# An antibody interface with P78833, swap by swap

The target is UniProt P78833: MSFPASTHVYIAKIIGKKGEGDKILDLLSKVNEHVLKSEPFTKTYYFARDAKNPDYIFGLELYDSKEVLENSHKTSNPFLAFANYLTSTHAPLAEPLQLLNFKVVDGHLDKDNLGPDAKDYVLYTEYTGDSATLKQQLTVNPKADTSLIIHSLDDPSLYAVVTRYSKSGIEPGPAEISGATSVSQQVIYSGVGFLNRP

The starting antibody Fv, with heavy (HC) and light (LC) chains each numbered sequentially: VH: QVQLQQWGAGLLKPSETLSLTCAVYGGSFSSYYWSWIRQPPGKGLEWIGEIYYSGSTDYNPSLQSRVTISVETSKNQFSLKLSSVTAADTAVYYCARERYDYGYLDYWGRGTLVTVSS VL: DIEMTQSPDSLAVSLGERATINCRSSQSVLYSSNNKNYLAWYQQNPGQPPKLLIYWASTRESGVPDRFSGSGSGTDFTLTISSLQAEDVAVYYCQQYYSYPYTFGQGTKVEIK

Every structure and binding effect here comes from computation, not experiment.

## The CDR3 loops and their surroundings

According to the prediction, HC Y100N + HC D101Q makes the binder far worse at holding the target. Originally, HC Y100 rests against target E67, while HC D101 hydrogen-bonds to target S65 and the K66 backbone. The variant cannot be placed reliably. Losing the ring, the charge or both may be responsible, and the starting sequence remains the working design.

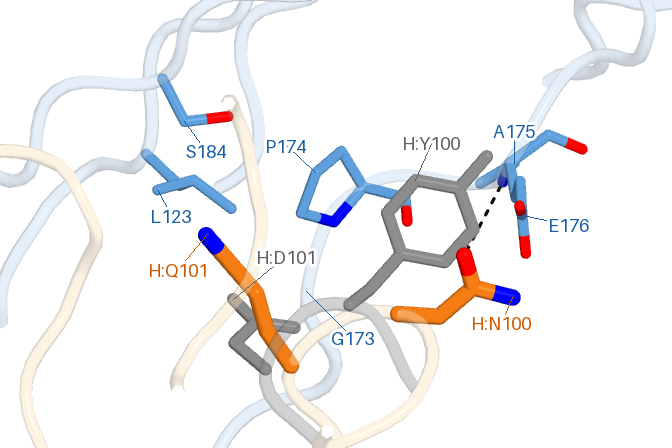
HC Y100N + HC D101Q (old side chains gray, new orange) near target P174 and E176 (blue), with the old binder overlaid on the new pose. The close-ups each come from a single predicted structure, whose polar contacts are dashed; the text goes by what most predictions agree on, which may be fewer bonds.

Bottom line on HC D58N + HC Q64K + LC Y100W: much poorer predicted binding, so all are dropped. Of the original residues, only LC Y100 has steady contacts, touching target A5 and hydrogen-bonding to K103. A bulkier tryptophan may not fit there, but the new pose is too uncertain to tell.

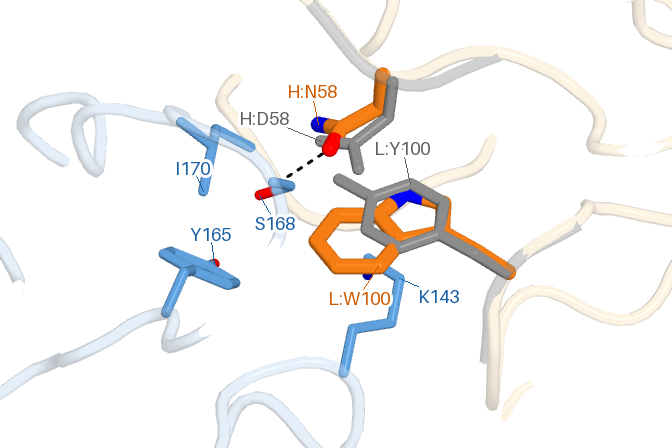
LC Y100W + HC D58N near target K143 and Y165, with the old binder overlaid on the new pose.

Should HC Y102W be adopted, the target is expected to be held about equally tightly. Tyrosine hydrogen-bonds to target S65 and E67, whereas tryptophan lies across D64, S65 and V68. Broader coverage may offset the lost bonds. The swap is not kept.

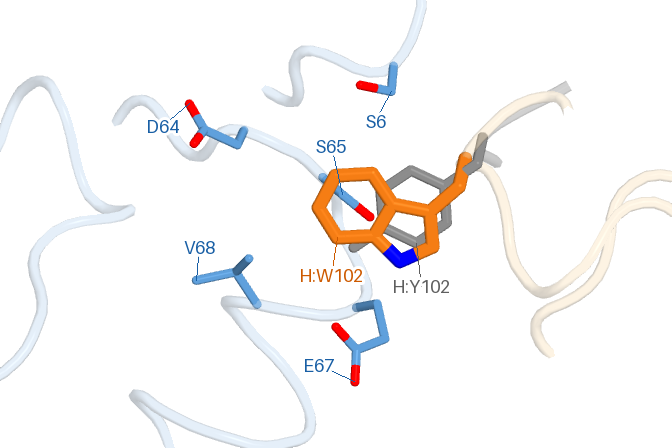
HC Y102W beside target D64, S65, E67 and V68.

By prediction, HC D58N + HC Q64K + HC D101E leaves the binder no better or worse, and is set aside. The longer glutamate keeps the bond to the target K66 backbone but trades S65 for S6 and H8. HC N58 has no steady partner, and HC K64 nears the like-charged target K135. Since those two swaps are tolerated here, LC Y100W becomes the likelier cause of the earlier drop.

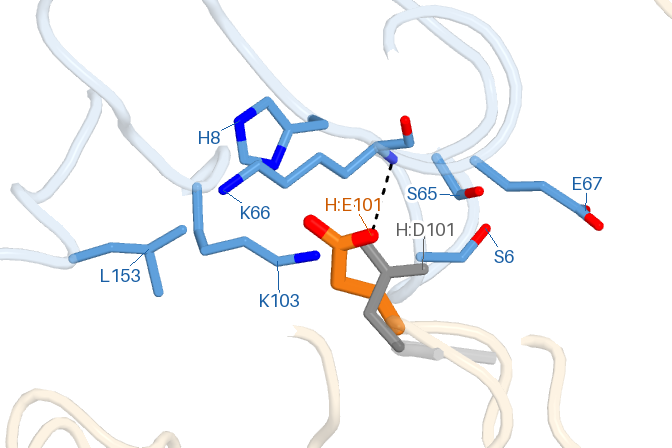
HC D101E among target S6, H8, S65 and K66.

## The patches around target L153, A5 and K43

The verdict on HC S56Y + LC Y102W: improved predicted binding, and a new working design. HC S56 touches only target L153, but tyrosine spans K103, H151, S152 and L153. LC W102 sits against target A5, as its predecessor does. A broad ring covering more surface at HC 56 plausibly explains the gain, although neither swap is tested alone.

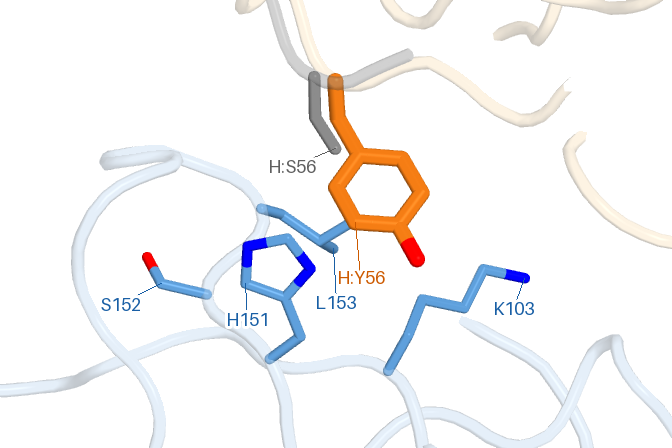
HC S56Y beside target K103, H151, S152 and L153.

With HC Y102W + LC S33D adopted, the target is predicted to be held slightly more tightly, so both carry forward. HC W102 keeps the hydrogen bond to target E67 and adds contact with D64 and V68. LC D33 turns a hydrogen bond with target K43 into a salt bridge, pairing opposite charges. HC R99 also gains a bridge to target E67, so the small benefit has several possible sources.

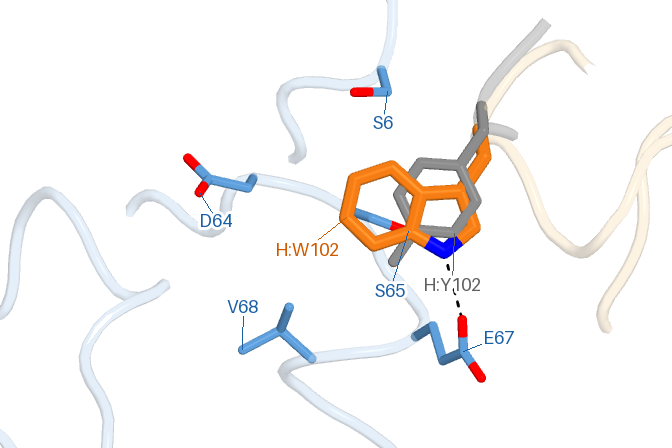
HC Y102W with target D64, S65, E67 and V68.

As modelled, HC S31N + HC Y56F + LC Y98V makes little difference to the grip, and the working design stands. HC N31 gains a hydrogen bond to target K66. HC F56 covers the same patch as tyrosine, suggesting that the ring matters more than the hydroxyl. LC V98 loses target P4 but preserves the backbone-to-backbone bond with A5, which needs no particular side chain.

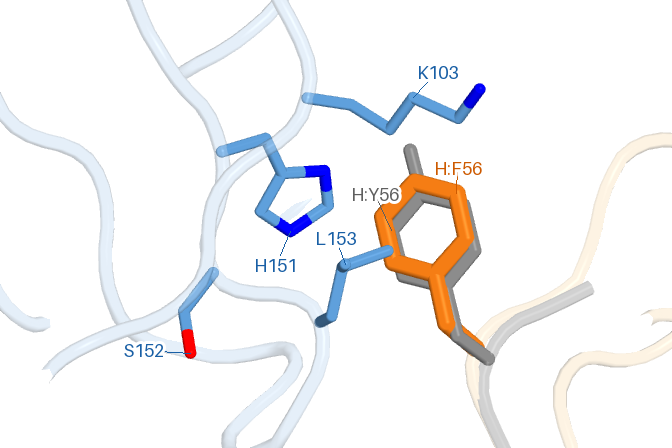
HC Y56F beside target K103, H151, S152 and L153.

## The rim of the interface

Bottom line on HC Y53H + LC S99D: predicted binding is probably poorer, and neither is kept. HC 53 has no steady contact either way. LC 99 only grazes target A5, plus M1 as aspartate, while HC Y33 loses target K103. An acid without a charged partner may be costly, but the contacts give no clear explanation.

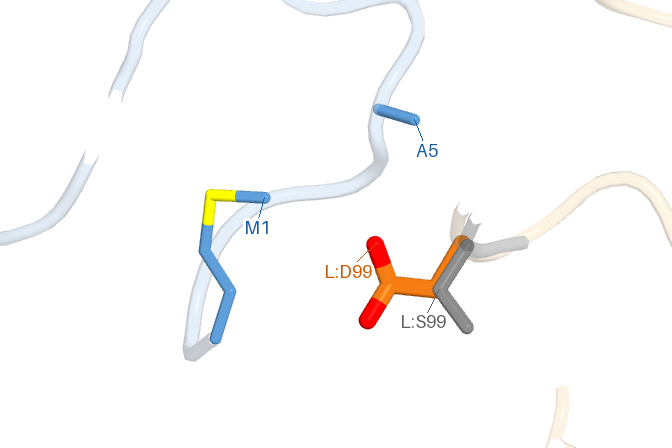
LC S99D near target M1 and A5.

Should HC Y53H + HC T57E be adopted, the computed hold stays about the same. Neither position steadily engages the target before or after, which may explain the indifference. The working design is unchanged.

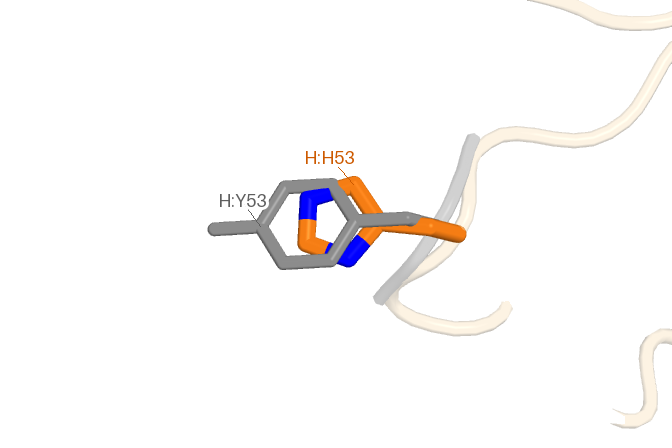
HC Y53H, with no target residue close enough to draw.

According to the prediction, HC S31D + HC Y33F + HC Y53H + LC S99T makes the binder better at holding the target, and this becomes the working design. HC D31 newly brushes target K66, and HC F33 gives up target K103 for a glancing touch on L153. HC H53 still lacks a partner, and LC T99 still skims target A5. Attraction between aspartate and lysine may help, as may a regained bond from LC Y98 to the target S2 backbone, but these modest changes single out no swap.

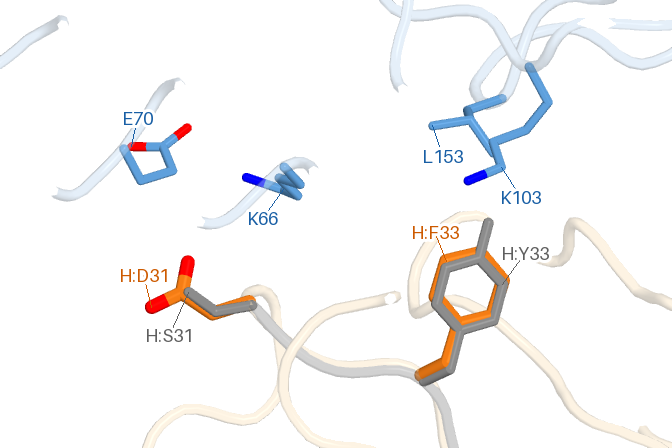
HC S31D + HC Y33F near target K66, E70, K103 and L153.

## Around target K43 and D64

The outcome for LC D33S + LC N34H: predicted binding is essentially unaffected, and neither is retained. Serine replaces the salt bridge to target K43 with a hydrogen bond. Histidine reproduces asparagine's contacts with target F41 and D64. A new bridge from LC K36 to target D64 may compensate.

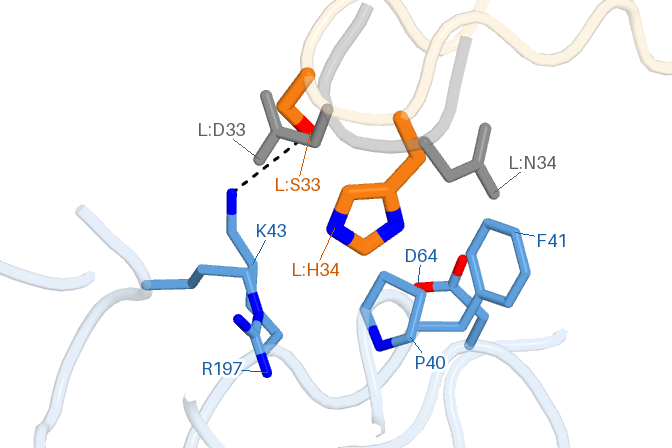
LC D33S + LC N34H beside target F41, K43 and D64.

If HC W102N is adopted, the target is expected to be held about as tightly. Asparagine surrenders tryptophan's broad packing but hydrogen-bonds to target S65 and E67. This position apparently accepts either polar bonding or surface coverage. Tryptophan stays.

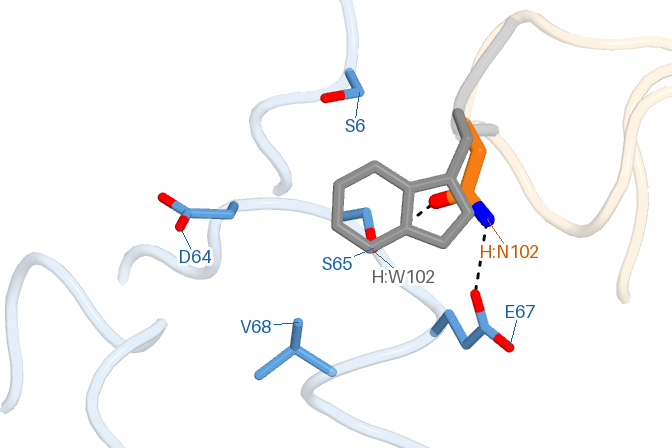
HC W102N beside target D64, S65, E67 and V68.

As computed, HC H53D + LC S28D + LC D33S leaves the binder no better or worse, and is passed over. Like the residues they replace, the new aspartates find no steady partner. LC S33 again hydrogen-bonds to target K43, suggesting that the salt bridge is dispensable.

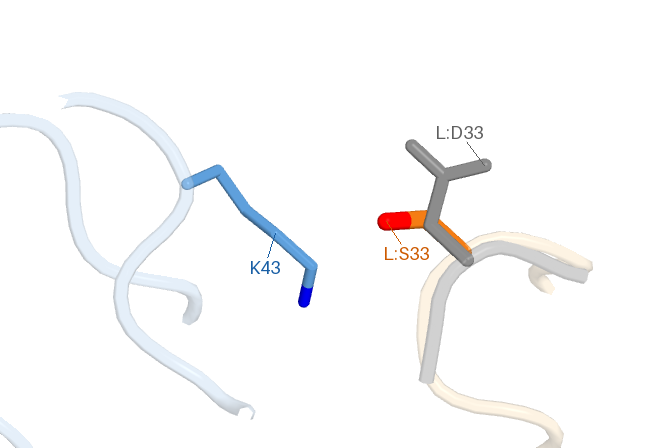
LC D33S beside target K43.

Bottom line on HC D58Y + LC D33S: little change in predicted binding, so neither carries forward. Tyrosine brings HC 58 only to the edge of target K103, while LC S33 touches target K43 without the salt bridge. An added ring seems to offer little when it scarcely reaches the surface.

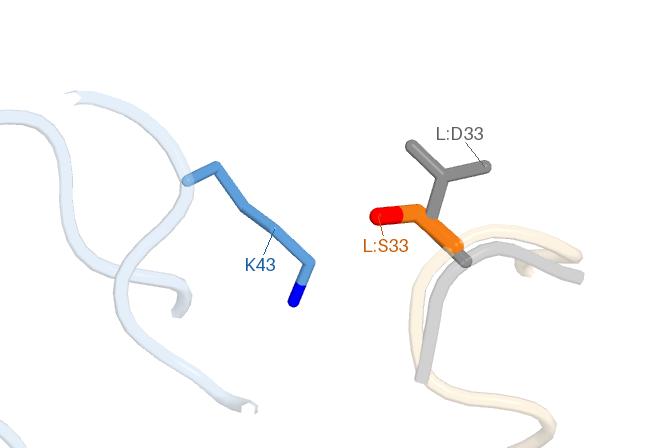
LC D33S with target K43.

Should HC H53D + HC Q64K + LC D33S be adopted, the modelled hold is about equally tight, so the working design stays. Both HC positions lack steady contacts before and after, and LC S33 once more exchanges the bridge to target K43 for a hydrogen bond.

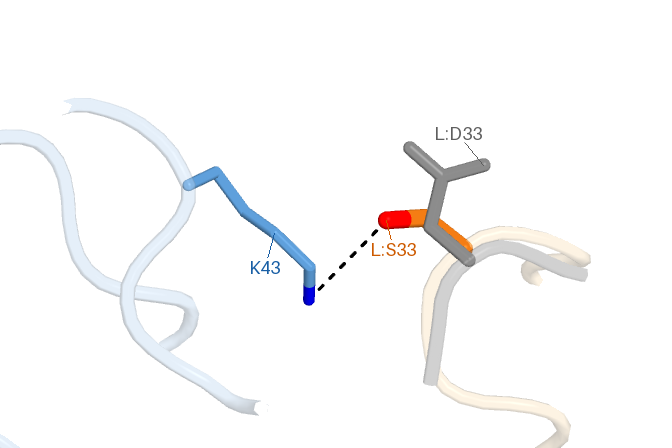
LC D33S next to target K43.

## The whole interface

The best design, predicted to bind far better than the start, carries HC S31D + HC Y33F + HC Y53H + HC S56Y + HC Y102W + LC S33D + LC S99T + LC Y102W.

Its sequence is: VH: QVQLQQWGAGLLKPSETLSLTCAVYGGSFSDYFWSWIRQPPGKGLEWIGEIYHSGYTDYNPSLQSRVTISVETSKNQFSLKLSSVTAADTAVYYCARERYDWGYLDYWGRGTLVTVSS VL: DIEMTQSPDSLAVSLGERATINCRSSQSVLYSDNNKNYLAWYQQNPGQPPKLLIYWASTRESGVPDRFSGSGSGTDFTLTISSLQAEDVAVYYCQQYYTYPWTFGQGTKVEIK

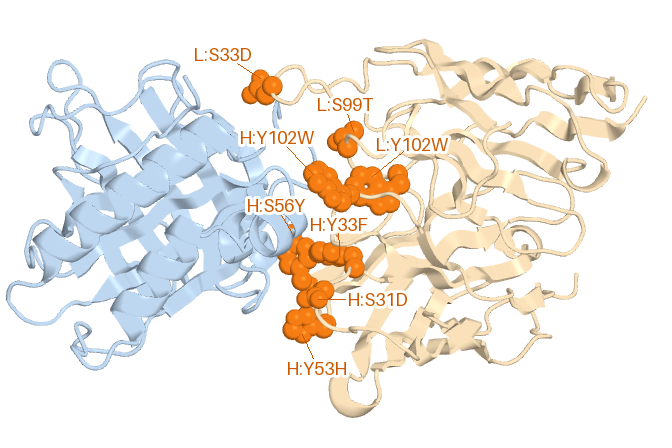
The final complex, target pale blue and binder pale orange, with changed side chains as orange spheres.

The predictions favor an aromatic ring at HC 56 over target K103 and H151 to L153. They favor keeping tyrosine at HC 100 and an acid at HC 101 against the target stretch from S65 to N71. Aromatics at LC 31, 38, 100 and 102 cover target P4 and A5, with LC 98 supplying a backbone bond.

HC 102 accepts tyrosine, tryptophan or asparagine, and LC 33 can meet target K43 with aspartate or serine. The rim swaps at HC 31, 33 and 53 and LC 99 are favored only as a group. The predictions argue against changing HC Y100 and HC D101 together to neutral amides and, less certainly, against tryptophan at LC 100 or aspartate at LC 99.